Researcher: The target is an L-rhamnose mutarotase from Eubacteriales, and the binder is an 88-residue miniprotein.

Target: MEKRVWTGKILPGKLEEYIRTHQQIWPEMTEALNTQGIHNYTIWNNNDTVIGYYECESLQYADKVKQESEICKRWAELMGGIMVLDAEPETNEIKSYQQIFGHK

Starting binder: GKSLEELEAEARSILSELDPDDARLLRQKAERAILRSRILGEDSGEVREEAREYLGRVLSPESIDRFIDLESELAELRGEPKFFQFPV

Predicted starting complex, target first:
Amino acid sequence: MEKRVWTGKILPGKLEEYIRTHQQIWPEMTEALNTQGIHNYTIWNNNDTVIGYYECESLQYADKVKQESEICKRWAELMGGIMVLDAEPETNEIKSYQQIFGHK
Amino acid sequence: GKSLEELEAEARSILSELDPDDARLLRQKAERAILRSRILGEDSGEVREEAREYLGRVLSPESIDRFIDLESELAELRGEPKFFQFPV
């Protein structure tokens, strides 16, 4: 079981839209998450900060399916107008986080 | 046209005028414009207008549009464009 944490910032005035788009998530996005093998996905917000966490069998497989998905590309386009995803400055890759603790 | 190296240098010059948070926002707007226009086959004008609205306090409209044009050309020349990896 592999895990991912991501972080980002919601653009000024976009919080309600961010919440609404997730509460009314496209059925096709739910299917895309299932095809990626993603489960236990939660997203948390305080002020303009957002933090997401999910699990899957393979991050590499999930990322490949996402990159090839027309629906995921449409979602990325929508999110790009609502929030900024934290990325590494040099590579522009999503900022990655290491798990340092767990309790079942 | 200009070489890959010349285009990269020009793009870096524009980014050098920005603090890190604004630089990443501009990069993300460019990535969104490329995704919309090259992958989804849609107009990128709205994304350019949003970039100008958010970054107009620190960059001229011309510099913003030029950066997006540069990144689009770079994506074409590299043949391996890296598009948004947005989570859900």

What is the site like?

Modeller: The binder's second helix lies against the target's K73–G80 helix and M83–L85 strand, while its tail reaches W6, M29, L33, Y41 and W75. Structures here are computed, not measured, as is every verdict on whether binding rises, falls or holds. Swapped residues are the binder's, and their contacts are the target's. Each mutant is compared with the parent sequence, the best so far.

Researcher: Q28 hydrogen-bonds to the backbone of M83 and L85, and L40 rests on R74 and E77. How would Q28→H with L40→Y change the interaction?

Modeller: It is predicted to weaken greatly, with no reliable placement of the binder. Histidine may not reproduce glutamine's backbone bonds, though tyrosine could also be responsible.

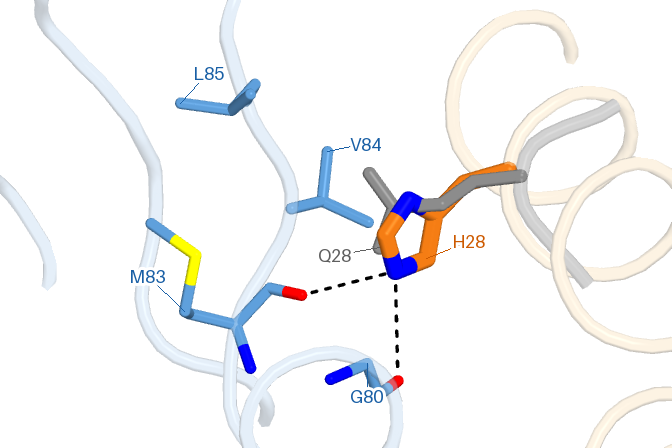
Q28→H in gray (old) and orange (new), with the target's G80 and M83–L85 in blue. Here and below, any dashes link polar atoms that lie close in one sampled model; a bond that most other predictions lack is treated as absent in the text.

Researcher: L25 grazes L11 and V84, F84 touches A76, and P87 sits on W6 and L85. Would L25→D, L40→E, F84→I and P87→F disrupt binding?

Modeller: Yes, severely, in the prediction, and no convincing complex forms. Acids beside hydrophobic V84 and acidic E77 are plausible causes, but four swaps cannot be untangled.

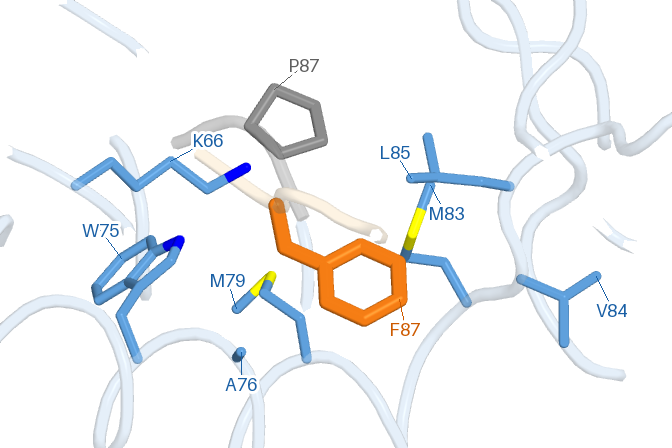
P87→F with the target's K66, W75, A76, M79 and M83–L85.

Researcher: R24 bonds to L85's backbone, and L35 lies against K73, A76 and E77. What is expected of R24→K with L35→Y?

Modeller: Binding is likely far poorer than the parent's, and the docking is uncertain. Lysine keeps the charge, so perhaps tyrosine is too bulky against the target helix.

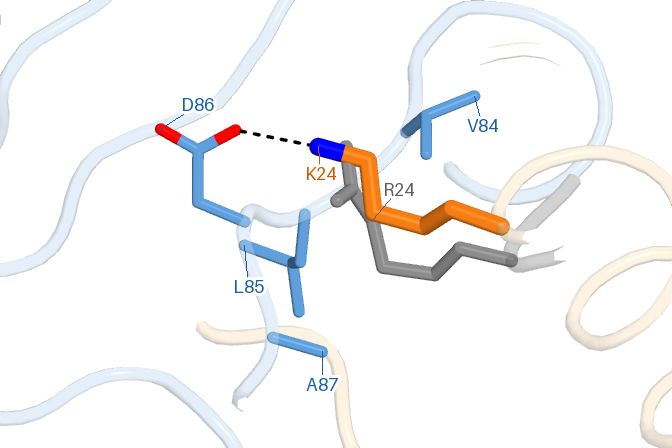
R24→K with the target's V84–A87.

Researcher: L15 has no lasting contact, while F86 covers A76, M79, G80, M83 and L85. True or false: L15→Y with F86→I weakens binding.

Modeller: False, predicted binding strengthens, and this becomes the parent. Y15 hydrogen-bonds to E90, and the smaller I86 retains M79, M83 and L85. Either the new bond or the altered fit could help.

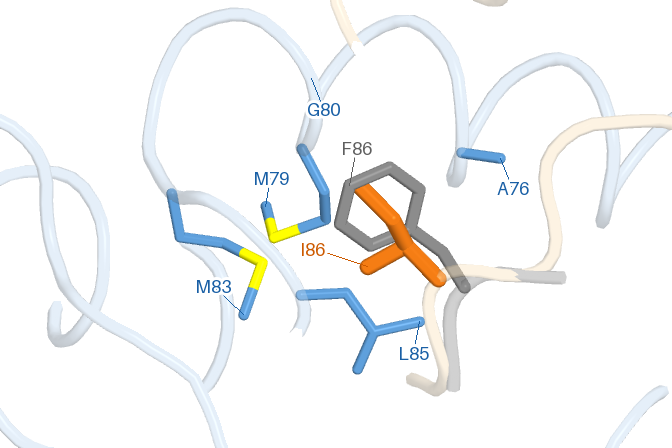
F86→I with the target's A76, M79, G80, M83 and L85.

Researcher: Q28 meets the target strand and L35 the target helix. With Q28→E and L35→V, does the binder hold on as well?

Modeller: No, its modelled hold is much weaker, with no dependable pose. Glutamate cannot donate hydrogen bonds to backbone carbonyls, and valine is shorter and less suited to helices. Either could matter.

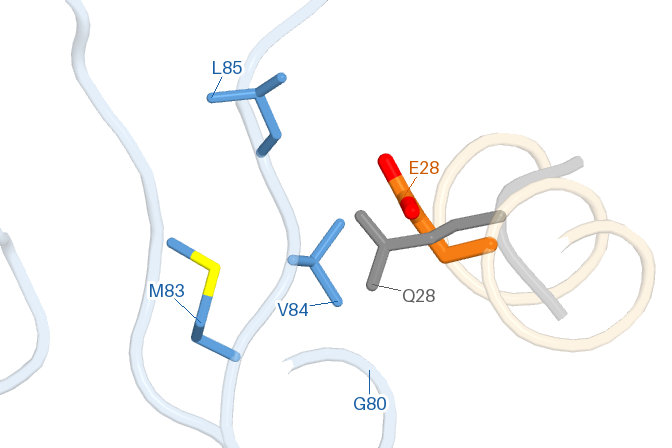
Q28→E with the target's G80 and M83–L85.

Researcher: I39 touches K73, and P87 touches W6 and L85. Is I39→Y with P87→V likely to be harmful?

Modeller: No, likely neutral, so the parent stays. Both keep their partners, and V87's backbone bonds to W75. The binder's I86 moves from M79 and L85 to K66 and C72, suggesting an adaptable tail.

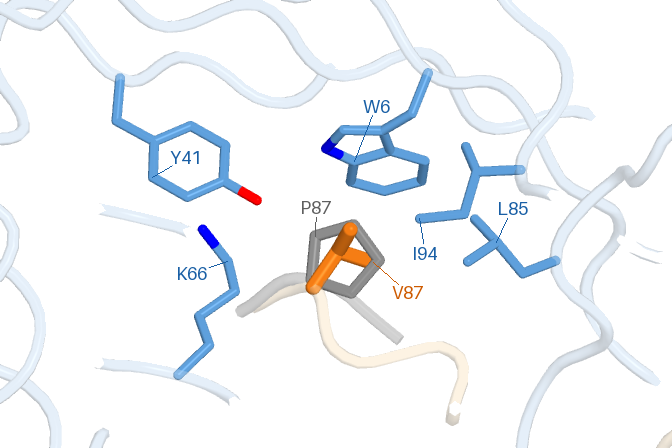
P87→V with the target's W6, Y41, K66, L85 and I94.

Researcher: K82 forms a salt bridge with E93, and I86 contacts M79, M83 and L85. What would K82→Q with I86→F do?

Modeller: Binding likely wouldn't change, and neither is kept. The bridge and two helix-to-strand hydrogen bonds go, while F86 regains A76 and G80. Position 86 seems to accept either side chain.

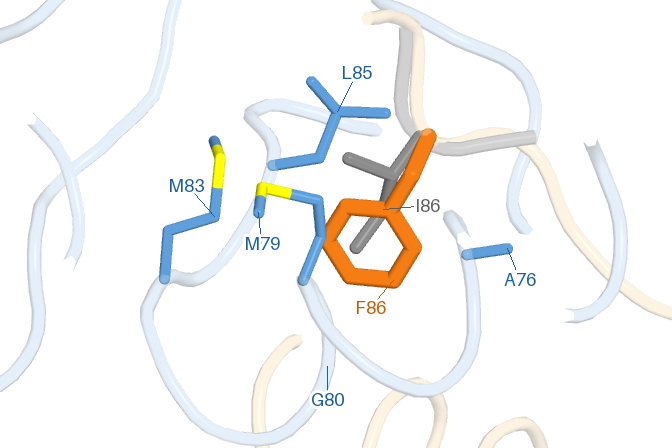
I86→F with the target's A76, M79, G80, M83 and L85.

Researcher: E17 has no regular partner, and F83 just brushes Q67. Would E17→R with F83→P disrupt binding?

Modeller: Yes, predicted binding falls. R17 finds no partner, P83 settles on Q67, and the binder's F84 gains contacts while its I86 loses L85. Proline's rigidity may pull the tail out of position.

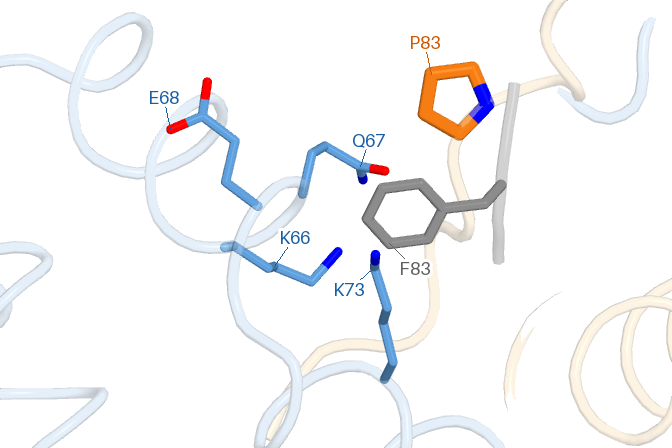
F83→P with the target's K66, Q67, E68 and K73.

Researcher: In this parent, R24 touches V84 and A87 and bonds to L85 and N92, while L40 touches only E77. Give the expected outcome of R24→L with L40→F.

Modeller: Likely improved, making this the new parent. L24 trades hydrogen bonds for packing on V84, D86 and A87, and F40 spans K73, R74 and E77. Those long side chains offer carbon stems that may suit a ring, though neither swap is isolated.

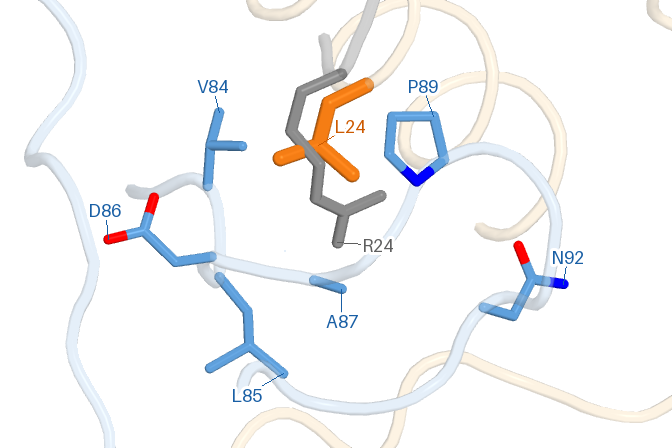
R24→L with the target's V84–A87, P89 and N92.

Researcher: E42 pairs with R74, F83 skims Q67, I86 touches M79 and M83, and V88 nestles among I25, M29, L33, Y41 and W75. True or false: E42→D, F83→M, I86→V and V88→M together weaken binding.

Modeller: True, as modelled. M83 and V86 still find partners and M88 reaches I43, but D42 loses the salt bridge, and the binder's F40 loses K73 and R74. Aspartate may be too short, although the tail swaps could contribute.

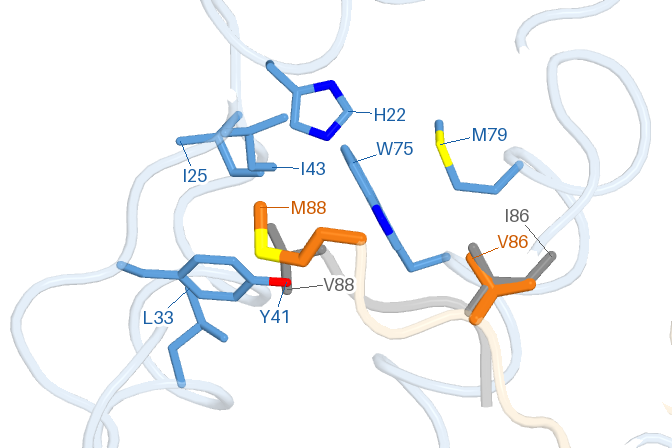
V88→M and I86→V with the target's H22, I25, L33, Y41, I43, W75 and M79.

Researcher: L24 lies on V84, D86 and A87, and L25 hardly reaches L11 and V84. Does the L24→F, L25→V mutant hold on as well?

Modeller: No, it is expected to hold far less well. F24 abandons those partners for P89, and V25 touches only V84. The ring may not fit where leucine does.

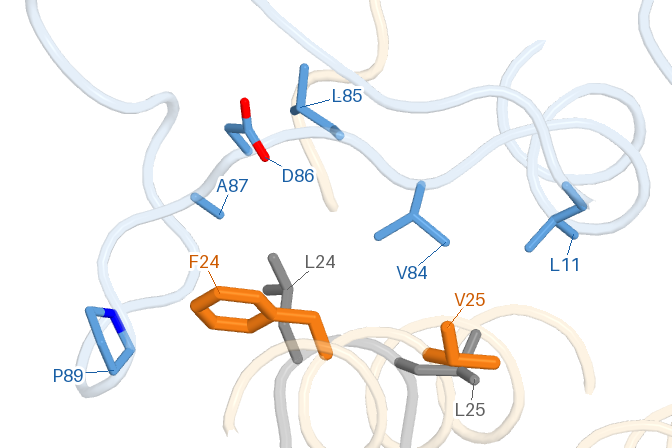
L24→F and L25→V with the target's L11, V84–A87 and P89.

Researcher: I86 rests on two methionines, and V88 occupies its hydrophobic pocket. Is I86→L with V88→K harmful?

Modeller: Yes, likely very harmful, and no trustworthy complex emerges. Burying lysine's charge seems a likelier cause than the conservative leucine.

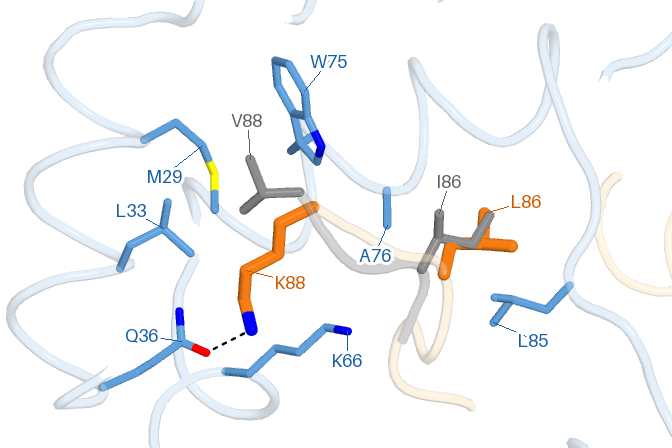
V88→K and I86→L with the target's M29, L33, Q36, K66, W75, A76 and L85.

Researcher: P20 glances off P89, while Q28 contacts V84 and bonds to L85's backbone. How would P20→G with Q28→E affect binding?

Modeller: The prediction is a steep drop. G20 has no stable contact, and E28 leaves the strand for G80. Every mutant replacing Q28 fares badly, which points to its amide, although each carries another swap.

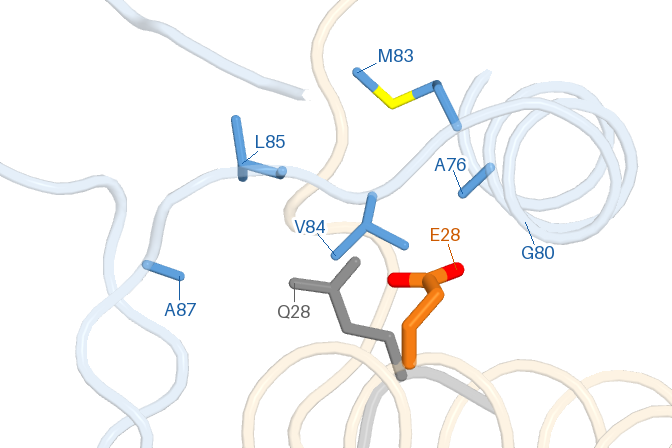
Q28→E with the target's A76, G80, M83–L85 and A87.

Researcher: Q85 bonds to K66 and Q67, and P87 lies on W6 and L85. Would Q85→W with P87→M disrupt binding?

Modeller: No, computed binding looks undisturbed, and the parent stays. W85 spreads over D63, K66, Q67 and I94, and M87 keeps proline's contacts. The binder's I86 loses both methionines, perhaps cancelling any gain.

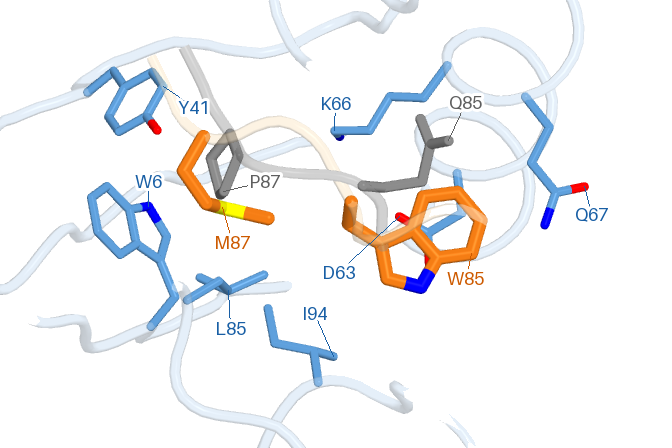
P87→M and Q85→W with the target's W6, Y41, D63, K66, Q67, L85 and I94.

Researcher: Y15 touches E90, L25 grazes L11 and V84, E49 has no steady partner, and E50 brushes G81. What is the outlook for Y15→A, L25→M, E49→R and E50→D?

Modeller: Binding likely improves, and all four carry forward. M25 packs against L11 and V84, and the binder's Y54 gains packing and a backbone bond at P12. The other three swapped residues make little or no contact, so methionine's reach is a plausible, unproven explanation. Y15 appears dispensable.

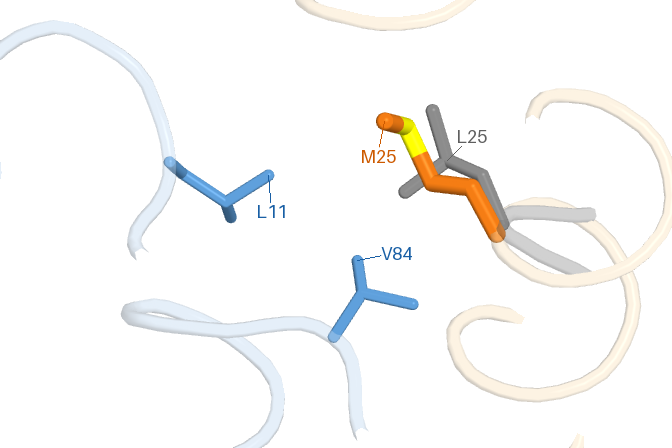
L25→M with the target's L11 and V84.

Researcher: R32 grips E77 through a salt bridge and a backbone hydrogen bond, and F40 covers K73, R74 and E77. True or false: R32→F with F40→L weakens binding.

Modeller: True, predicted binding becomes much weaker. F32 touches only A76 and G80, and L40 also lets go of E77. Earlier parents manage with L40, so losing arginine is the stronger suspect.

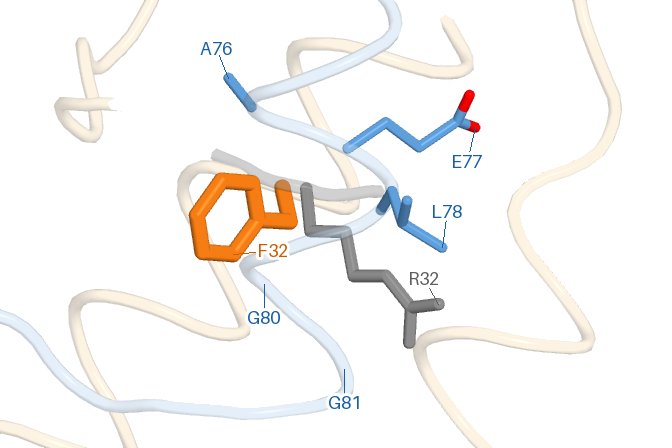
R32→F with the target's A76–L78, G80 and G81.

Researcher: R27 bonds to P89's backbone and touches N92, while P87 contacts W6, L85 and W75. Does R27→M with P87→W hold on as well?

Modeller: Yes, about as well in the model, and the parent is retained. M27 keeps only N92, and W87 moves to R4, K66 and I94. New packing may offset the lost hydrogen bonds.

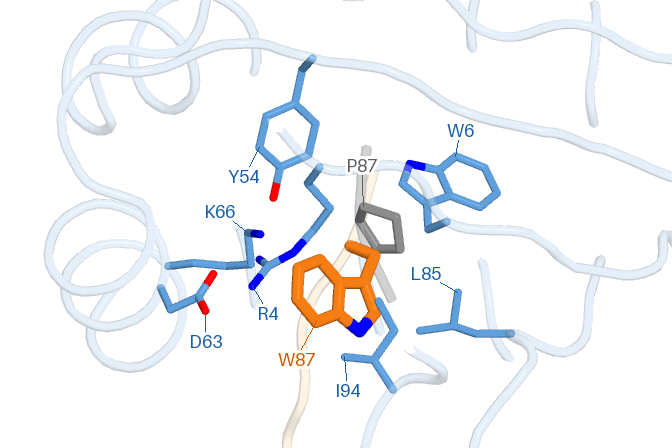
P87→W with the target's R4, W6, Y54, D63, K66, L85 and I94.

Researcher: Which design is best overall?

Modeller: The one carrying L15→A, R24→L, L25→M, L40→F, E49→R, E50→D and F86→I. It is predicted to bind far better than the start, with a confidently modelled interface.

Final binder: GKSLEELEAEARSIASELDPDDALMLRQKAERAILRSRIFGEDSGEVRRDAREYLGRVLSPESIDRFIDLESELAELRGEPKFFQIPV

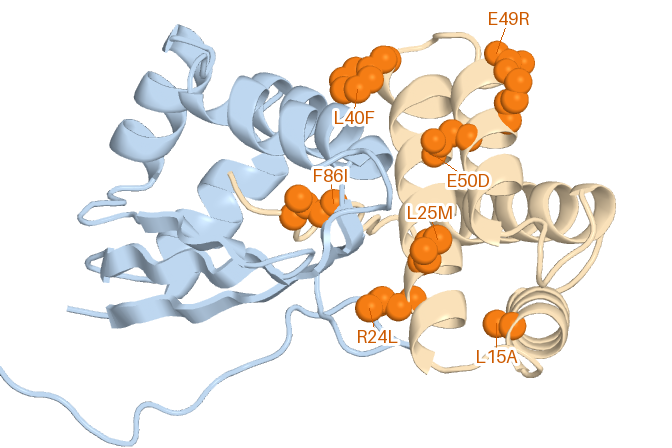
The final complex, with the target pale blue, the binder pale orange and side chains differing from the start as orange spheres.

Researcher: What does this target want from a binder?

Modeller: The predictions favor polar anchors flanked by hydrophobic packing. On the binder's helix, that means Q28 for the target's strand backbone and R32 for its E77, with L24 and M25 around the target's V84, and L35 and F40 along its helix. The binder's E42 supplies a long acid for the target's R74. The tail favors isoleucine or phenylalanine at 86 and valine at 88, while 85 and 87 accept larger residues.

Because swaps come in groups, the warnings are inferences: avoid replacing the binder's Q28, R32 or L35, shortening E42, or placing a ring at 24, proline at 83 or a charge at 88.